# Side-chain replacements in a minibinder against a DNA repair methyltransferase

The starting design was a 79-residue minibinder that sat with three helices against the methylated-DNA--[protein]-cysteine S-methyltransferase from Chloroflexota. All structures and binding effects here are model predictions, and experiments might show something different.

The target sequence, possibly one domain of the protein: MTRDLYRIATTPIGWIGLIWSDAGLKRSTLPLSTYFQAVCDLKLDGKYDEAGENDPYFMNISGYLEDYVSGINPNRKPVLDIVGTDFQTAVWRVTASISYGTTQSYSWVAGRIGKPNSFRAVGQALKANPVPIFVPCHRVISSSKGLGGYVGTSAIDTKHKLLQLEGYI

The starting binder: MRIEAIDADPDTAGSDAAAFYRRLGADPDDPLAVREALVFLDLKYGGKRRYRVISEDAPDPEEVTPEQIEAFARYFERQ

This is the structural model for those sequences.
């Protein structure tokens, strides 16, 4: 049985850890400040082999990330191999439909999945997103407005940076 | 300084550490970089290997214990 692979992508916005199977991308990290931080964030625990730099799947993901970081809306999304509850999966699918450079509210996502009273649960599902950037949870913001929400967390700083890169801010 | 695996092929640990230092842009003689490499190897191999650090100043190196590697990991988590 082929083991899942990992590798750290080096990008101008940081190091991004990636884990994938034969079926697609299983996990990514947010951009992190060092290679070591990205390794730690993947929580490898002996489960994954390191892919070579010329691995075809890694080269495809790197190309996607290169376009994304350059402010180019990538034209081909990698295939995902993510697992979640039915609720999480519905949230992630709706979130994946939010266009590059735009945002939607938590309430909008709740309405789109047919559960308009579930906006807090939507927030929890987005925190559990296994593949940030690829399922663009950073495009979901508070309807009271963008940057006035939560102060003092690195997740908020990363959300701001990704929205800025996309030209929303 | 170099890292050897005690209960596995010692050359593999050295090769993995060298690749890690190159990717980190780190000096393999920096004690913090060595500690990061030990945490990396521990993660990569799931805590199933034992290591020692070889240096010119310590001809009888002792095993780096799992407790020490865990302490290094906790230190780096707080950074």
């Amino acid at each position: 049985m082929t083991r899942d692979l990992y590798r750290i992508a080096t990008t101008p916005i940081g190091w991004i850890g990636l884990i994938w199977s034969d079926a697609g991308l299983k996990r990514s990290t947010l951009p992190l400040s060092t290679y070591f931080q990205a390794v730690c964030d993947l929580k490898l625990d002996g489960k994954y082999d390191e892919a070579g730099e010329n691995d075809p799947y890694f080269m495809n993901i790197s190309g996607y990330l290169e376009d994304y970081v350059s402010g180019i809306n990538p034209n081909r999304k990698p295939v995902l191999d993510i697992v979640g509850t039915d609720f999480q999966t519905a949230v992630w699918r709706v979130t994946a439909s939010i266009s590059y450079g735009t945002t939607q509210s938590y309430s909008w996502v709740a309405g789109r999945i047919g559960k308009p009273n579930s906006f807090r649960a939507v927030g929890q599902a987005l925190k559990a997103n296994p593949v940030p950037i690829f399922v663009p949870c950073h495009r979901v913001i508070s309807s009271s407005k963008g940057l006035g929400g939560y102060v003092g967390t690195s997740a908020i700083d990363t959300k701001h940076k990704l929205l800025q890169l996309e030209g929303y801010i | 300084m170099r890292i050897e695996a005690i209960d596995a092929d010692p050359d593999t640990a050295g090769s993995d550490a060298a690749a890690f230092y190159r990717r980190l842009g780190a000096d393999p003689d920096d004690p913090l970089a060595v500690r990061e490499a030990l945490v990396f190897l521990d993660l990569k191999y799931g805590g199933k290997r034992r290591y020692r650090v070889i240096s010119e100043d310590a001809p009888d190196p002792e095993e780096v214990t799992p407790e020490q590697i865990e302490a290094f990991a906790r230190y780096f988590e707080r950074q």

The binder gathered around a target helix carrying Y35, F36, V39 and C40. Binder F20, in helix 1, lay against target Y35 and F36. Binder E36 and V39, in helix 2, and F76, in helix 3, also met target F36, while binder F40 rested on target V39.

Polar contacts flanked this patch. Binder R23 leaned on target Y35, hydrogen-bonded to it and formed a salt bridge with target E50, close to the like charge of target R7. Binder L43 pressed against target C40, and its backbone hydrogen-bonded to that of target loop residues D45 and G46.

Each mutant was built on the best design so far and compared with it. Replacements always refer to binder positions.

## P10A

Where P10A was made, predicted affinity was essentially preserved. Neither proline nor alanine at this loop position made lasting contact with the target. Alanine allows the backbone more freedom, but that apparently mattered little here. The starting design remained the best so far.

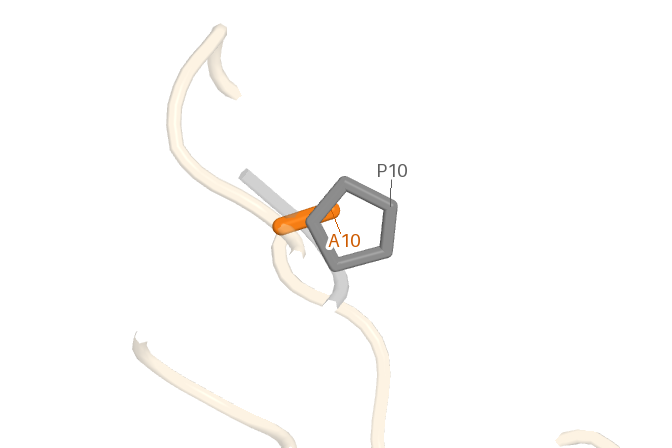
P10A, with no target residue near enough to draw; in the close-ups the old side chain is gray, the new one orange and target residues blue. Here and below, any dashes link polar atoms that lie close in one sampled model; a bond that most other predictions lack is treated as absent in the text.

## Y45K

Adding Y45K made little difference to predicted binding. The tyrosine, in helix 2, had only grazed target G46, and the lysine found no stable partner. The binder was modelled in a different pose, however, so the similar result did not mean an unchanged interface. The replacement was not kept.

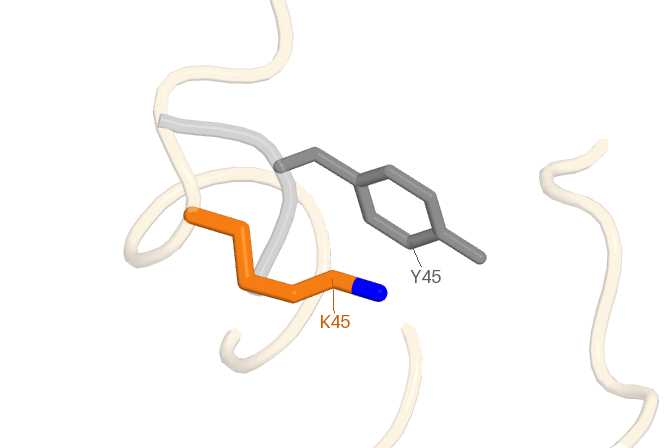
Y45K, with the old binder laid onto the new pose and no target residue close enough to show.

## L43F+K44L

The takeaway for L43F+K44L was that predicted binding deteriorated sharply. In helix 2, L43 had sat against target C40 and supplied the backbone hydrogen bonds, while K44 had brushed target Y6, L44, G46 and E50. The mutant could not be placed reliably, so its contacts were unknown. A phenyl ring may have crowded the close backbone approach, or the lysine's charge may have been missed. Both replacements were dropped.

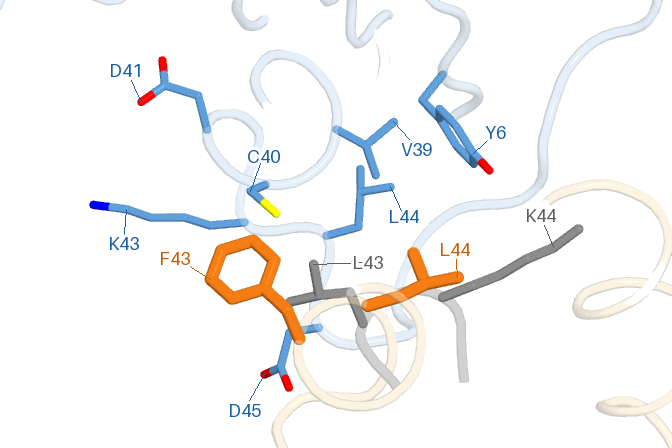
L43F+K44L among target Y6, V39, C40, D41, K43, L44 and D45.

## S15P+L24A

With S15P+L24A in helix 1, predicted affinity climbed. Position 15 had no persistent target contact as serine or proline. L24 had only skimmed target Y35 and F36, whereas A24 settled against Y35, and binder L43 gained contact with target V39.

A smaller side chain can let a helix approach more closely, which may have happened here. Proline can also stabilize the first turn of a helix, and neither replacement was tried alone. Both were carried forward in the new best design.

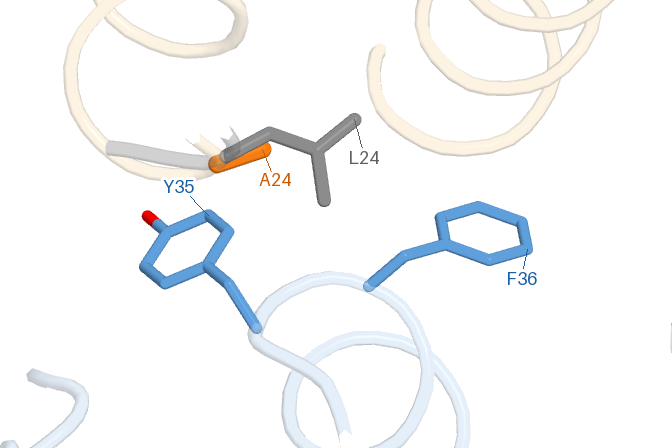
L24A beside target Y35 and F36.

## L43A

Adding L43A weakened predicted binding. Alanine kept the backbone hydrogen bonds to target D45 and G46 but lost leucine's packing against target V39 and C40. This suggested that position 43 did two jobs, with the backbone pairing to the loop and the side chain covering nonpolar surface. A methyl group was apparently too short for the second, and leucine stayed.

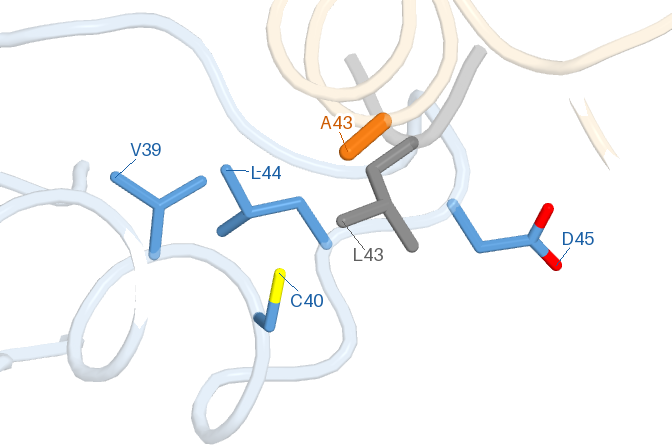
L43A near target V39, C40, L44 and D45.

## E36H

For E36H, the takeaway was a steep fall in predicted binding. The glutamate in helix 2 had lain against target F36, and with histidine no dependable binding arrangement emerged. A rigid ring may have fitted poorly where a flexible chain had been, though there were no trustworthy contacts to confirm this. The mutant was set aside.

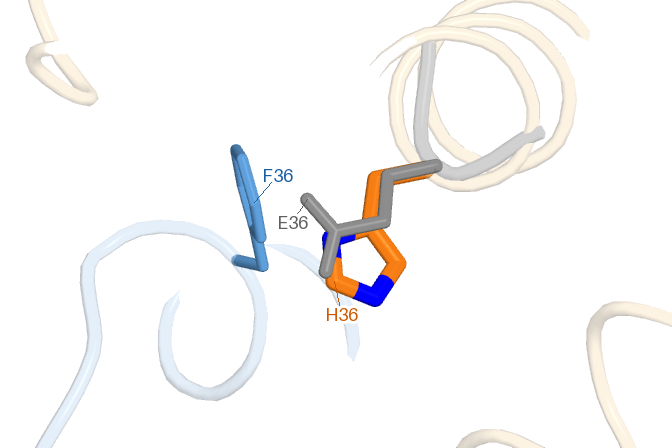
E36H next to target F36.

## E36Q

Where E36Q was made, predicted affinity rose. Glutamine lay against target F36 just as glutamate had, so the contacts alone did not explain the gain. The two have nearly the same shape, but a neutral amide costs less to shield from water than a carboxylate does. Together with the histidine result, this suggested a preference for a side chain both uncharged and flexible. Q36 joined the best design so far.

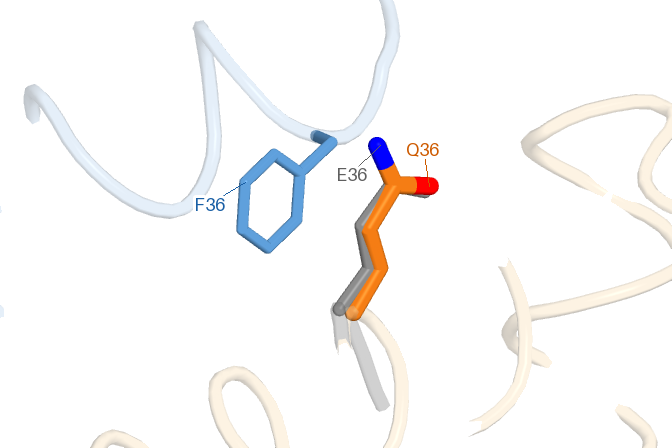
E36Q against target F36.

## V39F+F76R

Adding V39F+F76R made predicted binding much weaker. Binder V39 and F76 had met target F36 from helices 2 and 3, and the mutant's position on the target was left uncertain. One replacement added bulk to this cluster and the other introduced a charge. Either could have disrupted it, and neither was kept.

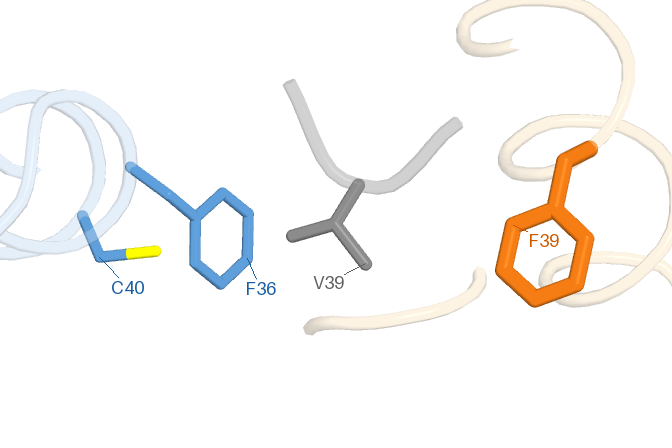
V39F near target F36 and C40, with the mutant laid onto the earlier design's pose.

## P61G+R78E

The takeaway for P61G+R78E was improved predicted binding. Neither loop position 61 nor position 78 in helix 3 had a lasting target contact before or after, so the contacts offered no explanation. A more flexible loop or a more negative overall charge might have acted indirectly. The pair was carried forward in the new best design.

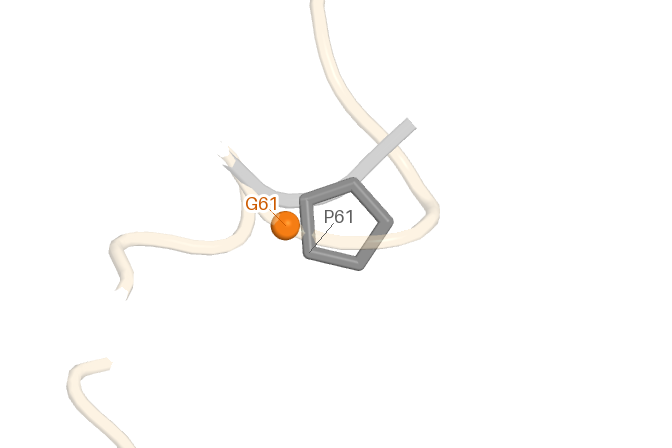
P61G, with no target residue within drawing distance.

## R23I

With R23I, predicted affinity slipped. Isoleucine in helix 1 still lay against target Y35 and also reached target W15, and the like-charge pairing with target R7 disappeared. But the hydrogen bond to Y35 and the salt bridge to target E50 were lost. Those polar links seemed to be worth more than the added nonpolar contact and the relief of repulsion. Arginine was retained.

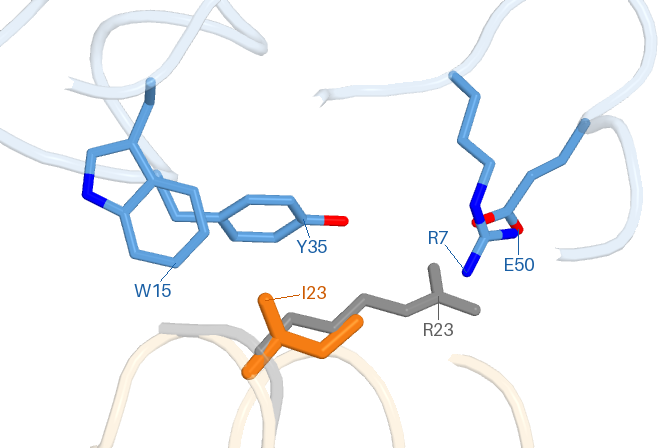
R23I among target R7, W15, Y35 and E50.

## F40I+F76Y

Adding F40I+F76Y greatly weakened predicted binding. In helix 2, I40 kept the phenylalanine's contact with target V39 and added one with target F36, while Y76 in helix 3 still met F36. The contacts therefore did not account for the loss. Isoleucine might have filled the space less well, or tyrosine's hydroxyl might have been awkward in a nonpolar cluster. Both phenylalanines stayed.

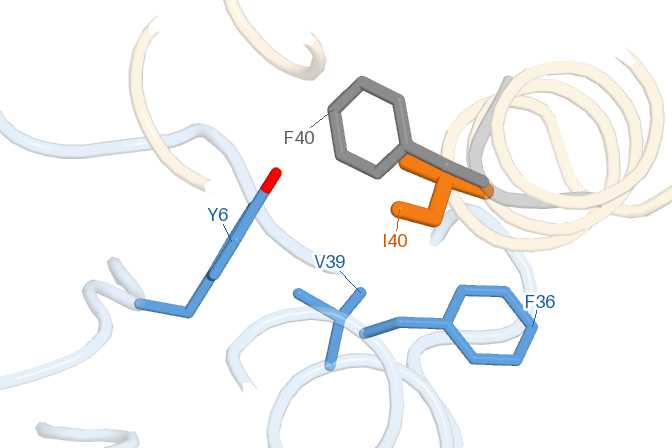
F40I near target Y6, F36 and V39.

## K48R+A73R

The takeaway for K48R+A73R was that predicted binding held about steady. In its loop, R48 just reached target G46, where lysine had made no regular contact. Position 73 in helix 3 did not engage the target in either form. These peripheral arginines brought no evident benefit and were not carried forward.

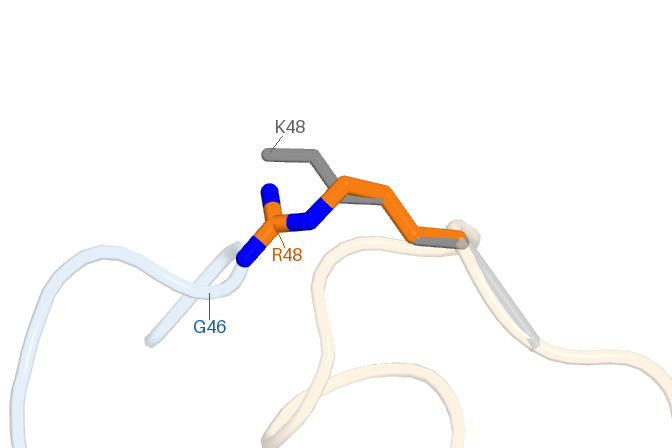
K48R near target G46.

## F20L+V39F

Where F20L+V39F was made, predicted affinity plunged. Binder F20 had spanned target Y35 and F36, and binder V39 had adjoined F36. No reliable placement was found for the mutant. Both mutants containing V39F had behaved this way, which hinted at too little room for a ring there. Still, V39F was never tried alone, and losing the aromatic surface of F20 could also have mattered. The pair was discarded.

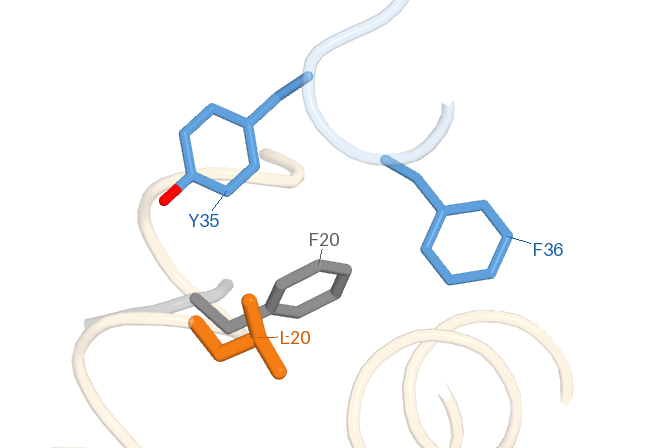
F20L beside target Y35 and F36, with the mutant laid onto the earlier design's pose.

## Q36E+L43I

Adding Q36E+L43I left predicted binding far weaker. The restored glutamate still met target F36. I43 kept the backbone hydrogen bonds and the contact with target C40, and also reached target V39 and L44, so a wider set of contacts did not ensure a better design.

Glutamate had already fared worse than glutamine at position 36 and probably contributed. Isoleucine, which branches next to the backbone and suits helices less well than leucine, may have added strain. Neither replacement was kept.

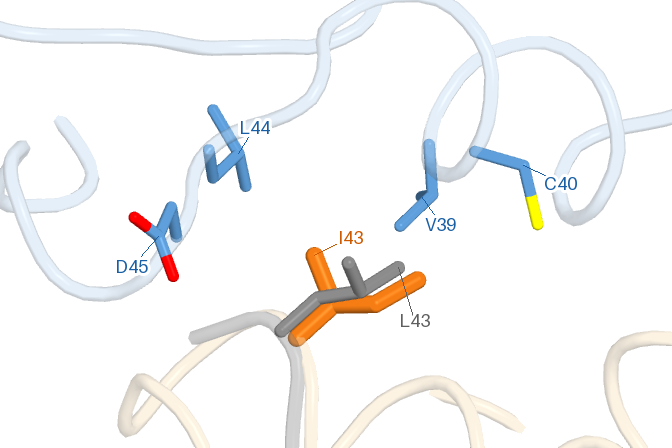
L43I near target V39, C40, L44 and D45.

## R23H+F76V

For R23H+F76V, the takeaway was a large deterioration in predicted binding. Like isoleucine before it, H23 stayed against target Y35 but lost the hydrogen bond and the salt bridge with target E50. V76 still touched target F36, with much less surface to offer than phenylalanine. Both changes plausibly cost something, though their shares could not be separated, and both were dropped.

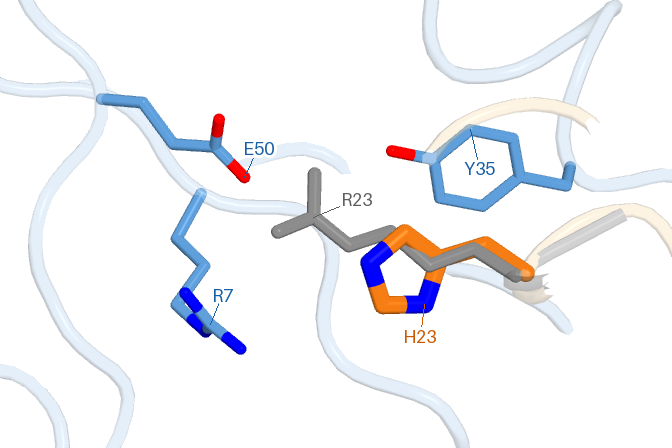
R23H among target R7, Y35 and E50.

## The resulting design

The best design overall carried S15P+L24A+E36Q+P61G+R78E. It was predicted to bind far better than the starting design, with a confidently modelled interface.

Its sequence: MRIEAIDADPDTAGPDAAAFYRRAGADPDDPLAVRQALVFLDLKYGGKRRYRVISEDAPDGEEVTPEQIEAFARYFEEQ

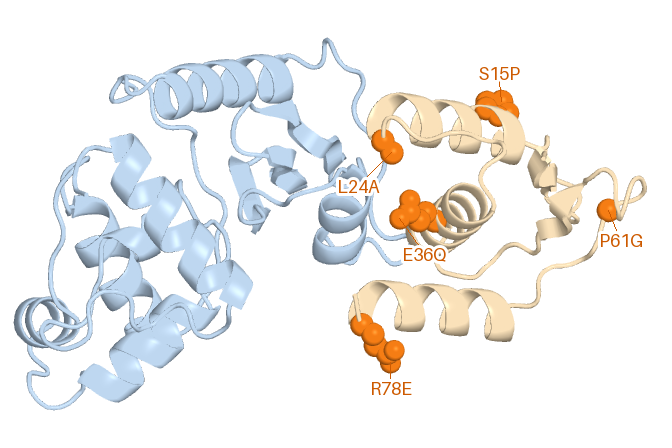
The final complex, with the target pale blue, the binder pale orange and side chains that differ from the start as orange spheres.

## What this target wants from a binder

The predictions favored a close, largely nonpolar fit around target Y35, F36, V39 and C40. Phenylalanines at binder positions 20, 40 and 76 and a compact valine at 39 provided much of it. Every mutant altering these fared far worse, although each carried two replacements, so individual requirements remained uncertain.

Single replacements gave clearer guidance. Binder position 23 favored arginine, long enough to lie on target Y35, hydrogen-bond to it and pair with target E50. Position 36 favored neutral, flexible glutamine against target F36. Position 43 favored leucine, covering target C40 while its backbone bonded to target D45 and G46. A small alanine at binder position 24 also appeared suitable, though its benefit was seen only together with S15P.

The predictions argued against a negative charge or a histidine ring at binder position 36, cutting position 43 back to alanine, and trading the polar links of R23 for nonpolar contact. More tentatively, they disfavored bulky rings at binder positions 39 and 43.